Scientist: The target is a MutT/nudix family protein from Mesobacillus: MNFDTIIEDPLQANVERTIERVAIRAIIMVNNRILLIQSSRGDFKFPGGGLEENESHEECLIREVREETGYIHCIVNDKVGTVTEKKMDEYINNALFQMTSHYYLCDLATDEKQPYNWLGTKLN

The starting nanobody is: QVQLVESGGGLVQPGGSLRLSCAASGITISTSSAGWYRQAPGKQRELVARSGVISGPLYADSVKGRFTISRDNDKSTVYLQMNSLKPEDTAVYYCNIVPFNPSNPGLGRSWGQGTQVTVSS

Backbone model:
């Protein structure tokens, strides 16, 4: 399965600039349930985060899964789709914020985890 | 040297069963992600089933309930049990194994040469 989805809010003002970010997200199945993380606001999201300079998508996912779930043995497999979100930026007037998130199927090679030091991880 | 050898393909009538095997050498499968992919003539290769050690199994919708991925670590072999076969399952089936490699992610990702499965009356 592969998806390419665009989600955008109606524009409320003239767009004078676009702020673009790229995020990489992991889809991991454990015990027939999808591994999700809970934000400090209570929202659930797929493990992942912003792509850093000079970082591959695989490197980003391994880093983000380790940081957010503690699992240190993430294996990145097939890309399954993208989601592009567009909305007006909360902080910069007349700026469009565009986030493109790339989704990958990932596996865990072991259940080994680094010491836990953030909010909990939830299986769904 | 990693080598993956698929076997168990063949000609079978609709409704029949086959068990594919992927014998792996030069790689530790007990800590690897393993999967089966298929490619029909003129089509792109597609995921059929995939499993990690504690993750998965994950199946393509078209094969759920009919196919089962498994592994035997002692024999260093990954399996695909295919039941209730349909003409649409006709393809070359490929084994894919990705070992754990934290220093160089993706290094050692390996494919077999494929085994033909043909489902026809």
């Amino acid at each position: 399965m592969n998806f390419d989805t665009i989600i955008e809010d109606p524009l409320q003002a003239n767009v004078e600039r676009t702020i673009e970010r790229v995020a990489i997200r992991a889809i991991i199945m454990v015990n027939n349930r999808i591994l999700l993380i809970q934000s400090s606001r209570g929202d659930f999201k797929f493990p992942g985060g912003g792509l850093e300079e000079n970082e591959s998508h695989e490197e980003c996912l391994i880093r983000e899964v380790r940081e957010e779930t503690g699992y240190i043995h993430c294996i990145v497999n097939d890309k399954v789709g993208t989601v592009t979100e567009k909305k007006m930026d909360e902080y910069i007037n007349n700026a469009l914020f565009q986030m493109t998130s790339h989704y990958y199927l990932c596996d865990l090679a072991t259940d080994e985890k680094q010491p836990y030091n953030w909010l909990g991880t939830k299986l769904n | 040297q990693v080598q993956l050898v698929e076997s168990g393909g063949g000609l079978v009538q609709p409704g029949g069963s086959l068990r594919l095997s992927c014998a792996a050498s030069g790689i530790t499968i007990s800590t690897s992600s393993a999967g089966w992919y298929r490619q029909a003539p003129g089509k792109q290769r597609e995921l059929v089933a995939r499993s990690g050690v504690i993750s998965g199994p994950l199946y393509a919708d078209s094969v759920k309930g009919r196919f089962t991925i498994s592994r035997d670590n002692d024999k260093s072999t990954v399996y695909l049990q295919m039941n209730s076969l349909k003409p649409e399952d006709t393809a070359v089936y490929y084994c894919n194994i990705v070992p754990f490699n934290p220093s160089n992610p993706g290094l050692g990702r390996s494919w077999g040469q494929g085994t033909q499965v043909t489902v026809s009356s």

Colleague: Every structure and every effect on binding here is computed rather than measured.

Scientist: Does mutating the binder with S32F and S55W sacrifice binding strength?

Colleague: Yes, a great deal of predicted strength is sacrificed, so the starting design remains the current lead. Ser55, in the binder's CDR2 loop, hydrogen-bonds to target Asp107 and the backbone of target Leu108, while Ser32 in CDR1 only grazes target Ile75. The mutant has no reliable pose. Tryptophan may be too large for that polar site, but the two mutations can't be judged separately.

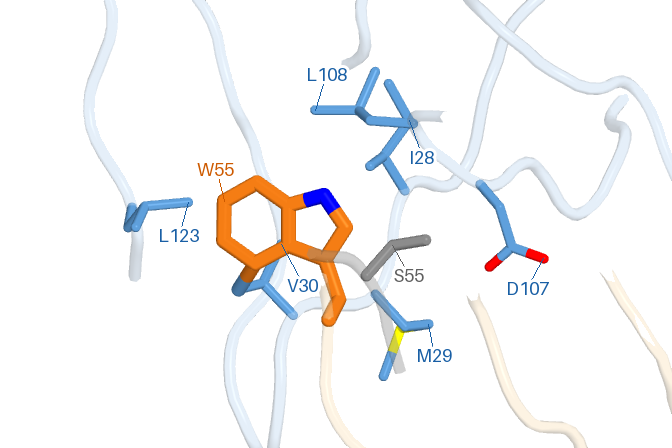
S55W near target Met29, Asp107 and Leu108, with the old side chain gray, the new one orange and target residues blue. These views use one predicted model apiece and draw its polar contacts as dashes; the text follows the consensus of the predictions, so the two can differ.

Scientist: Is the effect of P99A on affinity positive, negative, or null?

Colleague: Positive in the prediction, and this mutant becomes the current lead. Proline and alanine at this CDR3 position both just brush target Ile75, so the benefit is probably indirect, perhaps from a less constrained backbone. Binder Phe100 gains packing against target Ile62, and binder Ser55 trades packing on target Asp107 for Met29. That aspartate gains a hydrogen bond from binder Val53's backbone, but loses its bond to binder Ser33 and its salt bridge with binder Arg50.

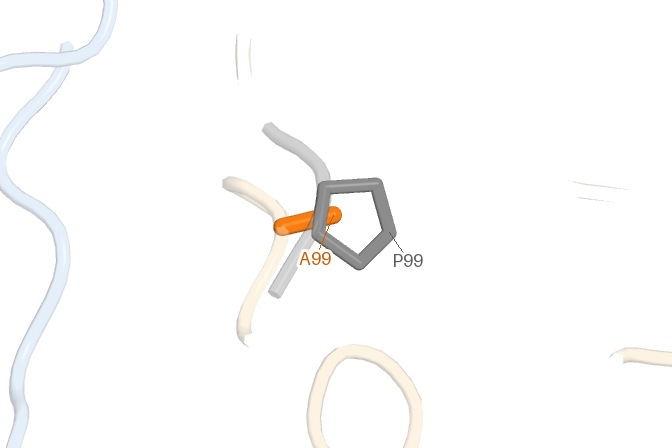
P99A, with no target residue close enough to be drawn.

Scientist: Is binding impaired by F100W with G106V?

Colleague: Yes, predicted binding is impaired, and neither is kept. In CDR3, Phe100 lies against target Ile62, Ile72, His73 and Cys74. Tryptophan retains only His73 and adds Ile75, suggesting that the larger ring fits this patch less well. Binder position 106 hardly reaches target Glu58 either way, though valine could still restrict the loop.

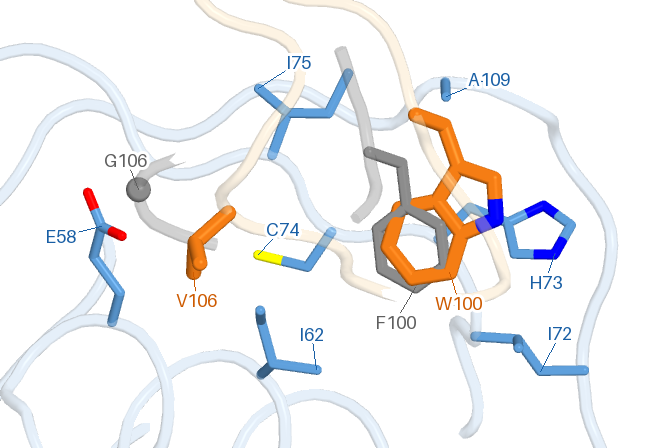
F100W and G106V, with target Glu58, Ile62, His73 and Ile75.

Scientist: Is binding preserved, improved, or reduced following T31K, G52K and F100Q?

Colleague: Greatly reduced in the model, so the current lead stands. Binder Thr31 sits at the edge of target Ile75 and Ala109, and binder Gly52 lightly touches target Asp107. Lysines might crowd those spots, and glutamine gives up the aromatic ring of binder Phe100. With no dependable pose, the cause remains open.

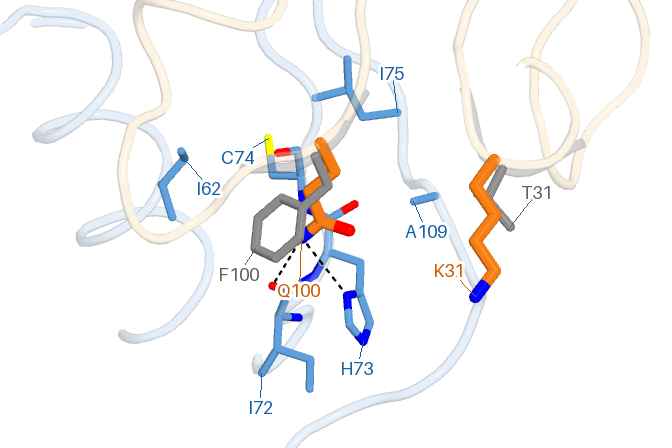
F100Q and T31K, with target Ile62, His73, Ile75 and Ala109.

Scientist: Does V53L sacrifice binding strength?

Colleague: Yes, computed strength falls, and valine stays. Val53 in CDR2 rests against target Ala109, and its backbone hydrogen-bonds to target Asp107. Leucine also reaches target Thr110, and its backbone pairs with that of target Leu108 instead. Binder Ser33 and Arg50 regain their links to target Asp107, while binder Ser55 leaves target Met29. These contacts don't readily explain the loss.

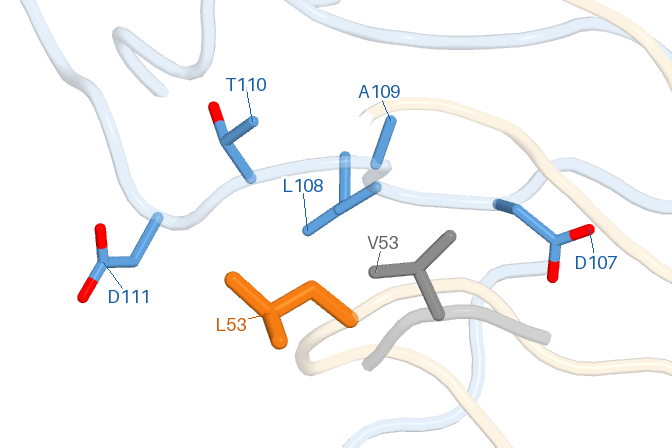
V53L beside target Asp107, Leu108, Ala109 and Thr110.

Scientist: Is the combined effect of I54F, G106S and L107N positive, negative, or null?

Colleague: Positive for predicted affinity, and all three enter the current lead. In CDR2, Phe54 keeps isoleucine's packing against target Val30, Leu108 and Thr110, adds Asp111, and forms a backbone-to-backbone hydrogen bond with target Asn31.

In CDR3, Leu107 has no lasting contact, whereas Asn107 hydrogen-bonds to the backbone of target Cys74 and Val76. An amide suits exposed backbone because it can both donate and accept hydrogen bonds. The asparagine also lies against target Glu58 and Ile75, bonding to the glutamate through its own backbone. Binder Ser106 stays peripheral. This mutant alone can't apportion the credit.

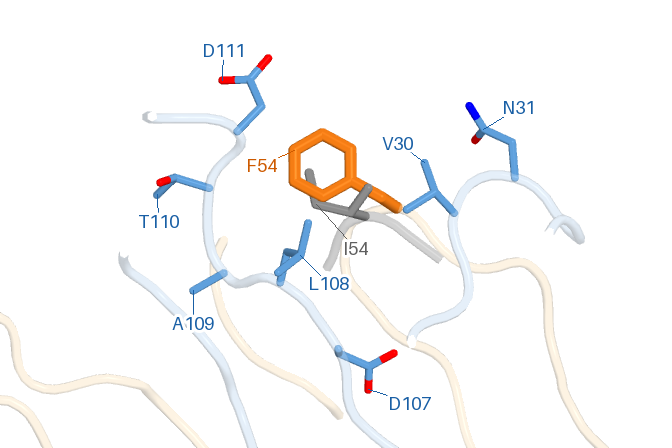
I54F among target Val30, Asn31, Leu108, Thr110 and Asp111.

Scientist: Is binding impaired by S32R, V53L and F54Q?

Colleague: Yes, severely impaired in the prediction, and all are dropped. No trustworthy pose emerges. Glutamine probably can't replace binder Phe54 against the nonpolar target residues Val30 and Leu108. But V53L is unfavorable alone in an earlier design, and arginine adds bulk near target Ile75, so any of them could contribute.

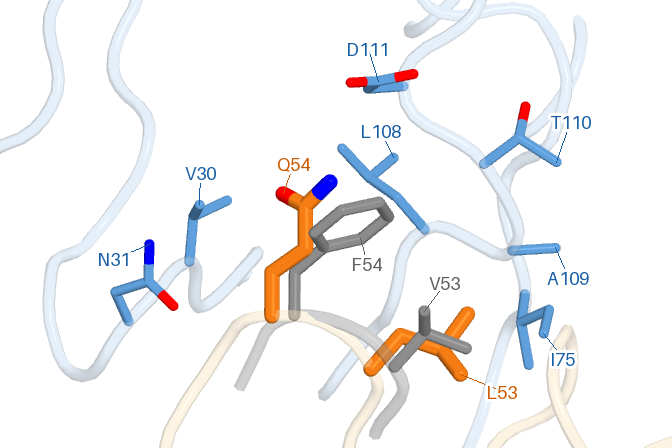
F54Q and V53L laid onto the earlier design's pose, with target Val30, Leu108 and Ala109.

Scientist: Is binding preserved, improved, or reduced following V98P and F100Y?

Colleague: Predicted binding is sharply reduced, leaving the current lead unchanged. Binder Val98 contacts target Ile75, and binder Phe100 contacts target Ile62 and His73, but the mutant can't be placed with confidence. Proline may distort the base of CDR3, or tyrosine's hydroxyl may be hard to accommodate.

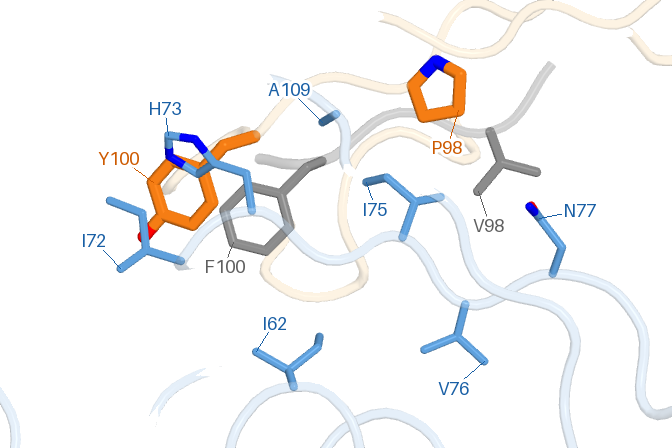
F100Y and V98P, with target Ile62, His73 and Ile75.

Scientist: Does S32K with F54I sacrifice binding strength?

Colleague: Yes, modelled strength drops steeply, and the pair is discarded. The binder shifts: its residue 54 leaves the patch around target Val30 and Leu108 for Val76, Asn77 and Tyr104. Binder Ser55 loses target Met29 and Asp107. Binder Lys32 merely skims target Asn77, as serine does Ile75, so it seems to offer little in return.

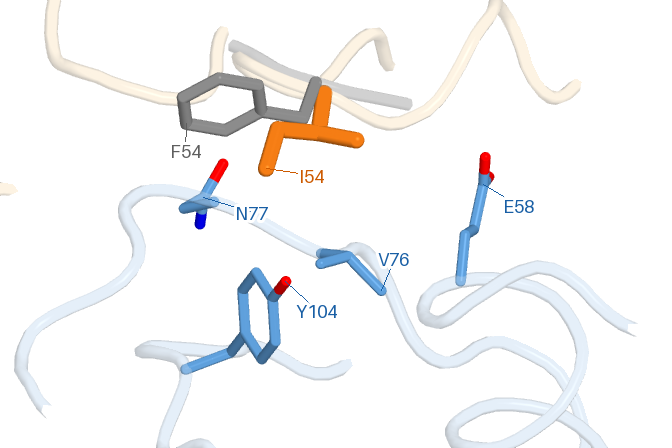
F54I with the two binders superposed, near target Val76, Asn77 and Tyr104.

Scientist: Is the effect of S32G, R50M and G56A positive, negative, or null?

Colleague: Strongly negative for computed affinity, so none carries forward. Arg50 in CDR2 lies against target Asn77 and hydrogen-bonds to it. The mutant adopts a different pose, with its methionine on target Ile75 and Ala109, while binder positions 32 and 56 lose their faint contacts. Removing a polar anchor may let the binder move.

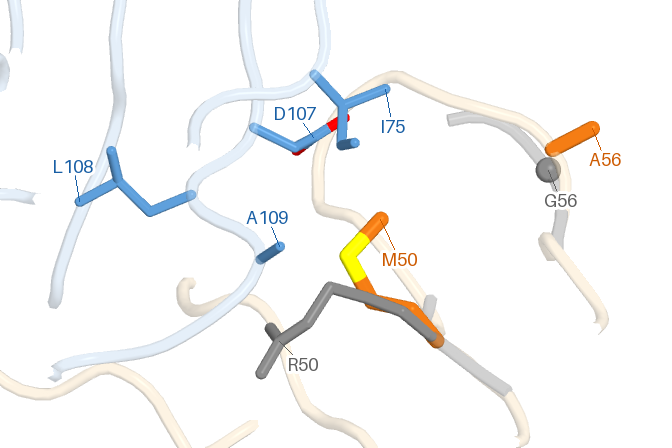
R50M and G56A with the two binders superposed, near target Ile75, Asp107 and Ala109.

Scientist: Is binding impaired by T31W and S55Y?

Colleague: Yes, it's predicted to be heavily impaired, and the current lead holds. Binder Ser55 fits against target Met29 and hydrogen-bonds to target Asp107, whereas the mutant has no convincing pose. As with tryptophan, I suspect there is too little room for a ring, though T31W near target Ile75 and Ala109 could also be responsible.

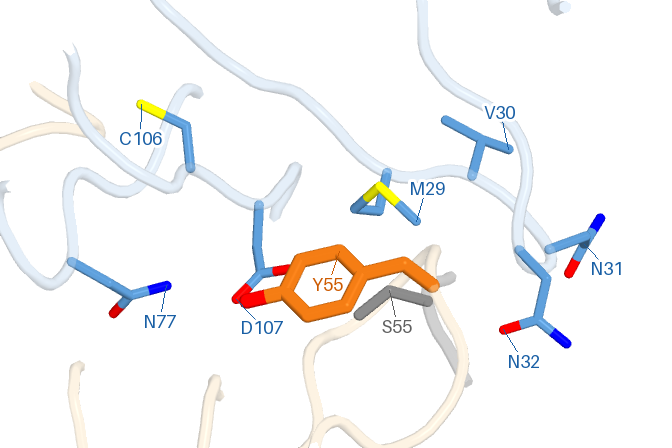
S55Y laid onto the earlier design's pose, with target Met29, Asn31 and Asp107.

Scientist: Is binding preserved, improved, or reduced following R50H?

Colleague: Greatly reduced, according to the prediction, so arginine stays. This mutation alone leaves the binder without a reliable pose. Histidine is shorter and mostly neutral, so it probably can't reproduce arginine's reach to target Asn77 or its positive charge near target Asp78 and Asp107.

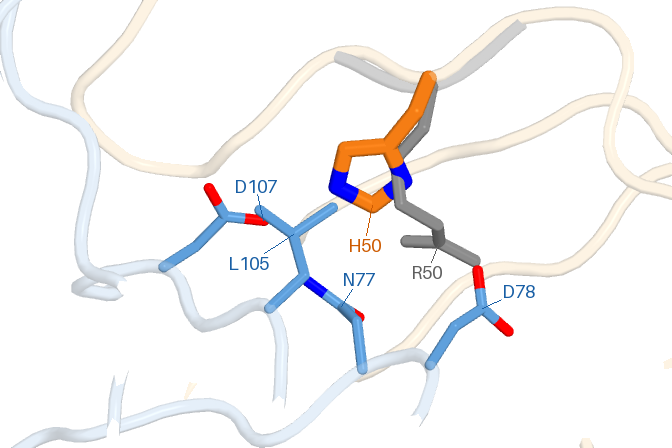
R50H laid onto the earlier design's pose, with target Asn77, Asp78, Leu105 and Asp107.

Scientist: Does F54H sacrifice binding strength?

Colleague: Yes, the expected loss is large, and the mutation isn't kept. Binder Phe54 covers target Val30, Leu108, Thr110 and Asp111, but with histidine the binder's placement becomes uncertain. An aromatic ring is apparently not enough, and this smaller, more polar one probably suits the valine and leucine poorly.

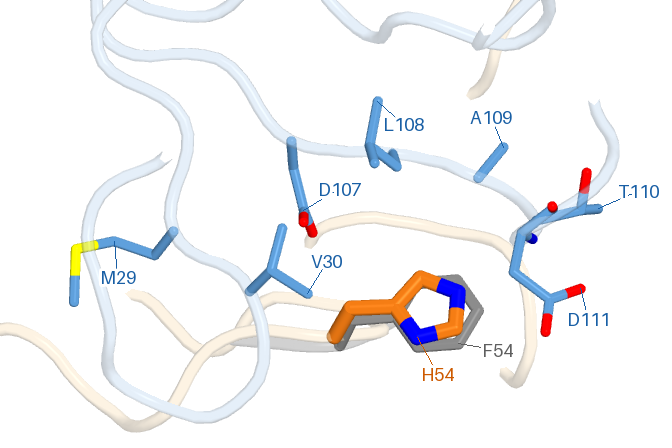
F54H near target Val30, Leu108, Thr110 and Asp111.

Scientist: Is the effect of F54I alone positive, negative, or null?

Colleague: Negative for predicted affinity, though less so than histidine, and phenylalanine remains. Isoleucine covers the same target residues but lacks the backbone bond to target Asn31. Farther away, binder Asn107 loses its bond to target Cys74 and its packing against target Glu58 and Ile75. This reversal shows that Phe54 itself contributes to the current lead. It also suggests that S32K has a part in the larger loss when paired with F54I.

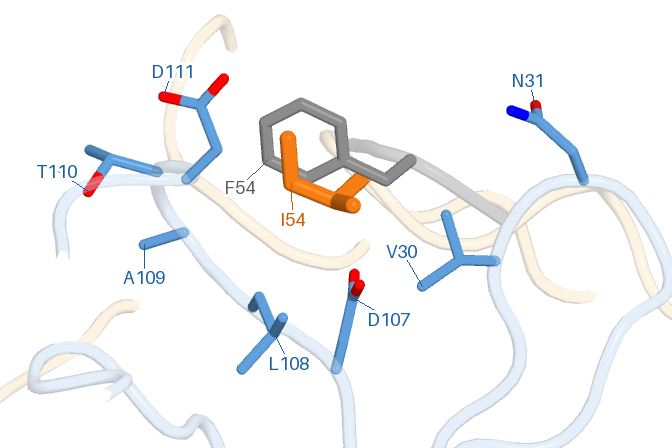
F54I near target Val30, Asn31, Leu108 and Thr110.

Scientist: Is binding impaired by P105G and G108L?

Colleague: Not at all; predicted binding is enhanced, and this mutant becomes the current lead. In CDR3, position 105 only grazes target Ile62 as either proline or glycine, and position 108 has no persistent target contact before or after. The contacts don't explain the gain. A change in the loop's preferred shape is possible, but neither mutation can be credited alone.

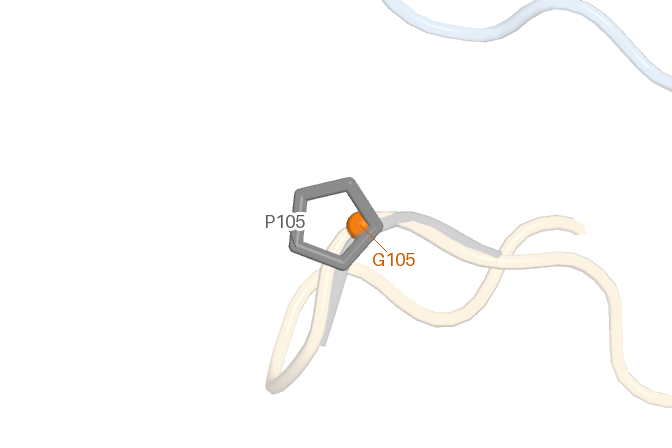
P105G, with no target residue near enough to be shown.

Scientist: Is binding preserved, improved, or reduced following F100L?

Colleague: Reduced in the model, so Phe100 stays in the binder. Its ring contacts target Ile62 and His73, while leucine keeps His73 but exchanges Ile62 for Ala109. Tryptophan also loses Ile62, which suggests that phenylalanine's particular shape matters beyond being hydrophobic.

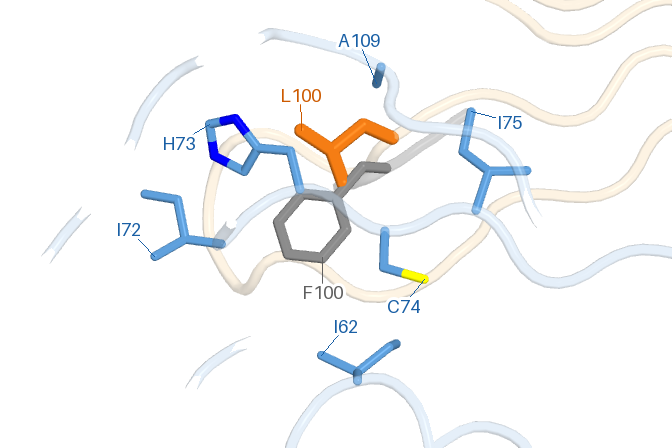
F100L, with target Ile62, His73 and Ala109.

Scientist: Which design is best overall?

Colleague: The one carrying I54F, P99A, P105G, G106S, L107N and G108L. Its predicted binding is far better than the starting design's, and its interface is modelled with confidence.

Its sequence is: QVQLVESGGGLVQPGGSLRLSCAASGITISTSSAGWYRQAPGKQRELVARSGVFSGPLYADSVKGRFTISRDNDKSTVYLQMNSLKPEDTAVYYCNIVAFNPSNGSNLRSWGQGTQVTVSS

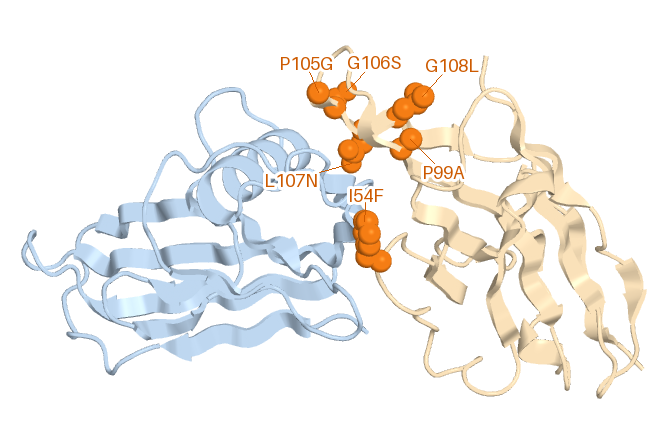
The whole final complex, with the target pale blue, the binder pale orange and side chains that differ from the start as orange spheres.

Scientist: What does this target want from a binder?

Colleague: In CDR2, the predictions favor a hydrophobic ring, Phe54, against target Val30 and Leu108, and a long, positive hydrogen-bond donor, Arg50, at target Asn77. They prefer compact Val53 to leucine beside target Ala109. In CDR3, they favor Phe100 against target Ile62 and His73. Single mutations support each of these choices.

Evidence from combined mutations points to small, polar binder Ser55 at target Asp107, and to the amide of binder Asn107 along the backbone of target Cys74 and Val76. Binder Val98 supplies nonpolar packing against target Ile75. The modelled interface also includes binder residues that are never varied: Ser33 bonds to target Asn77 and Asp107, framework Tyr37 bonds to target Asp78, Leu58 rests on target Leu105, and Arg109 forms a salt bridge with target Glu58.

The predictions argue against polar side chains at binder position 54 and against shortening Arg50. Less certainly, they disfavor bulk at binder positions 31, 32, 52 and 55, and proline at 98. They do leave room for gains at CDR3 positions that hardly meet the target, as with Ala99 and the pairing of Gly105 with Leu108.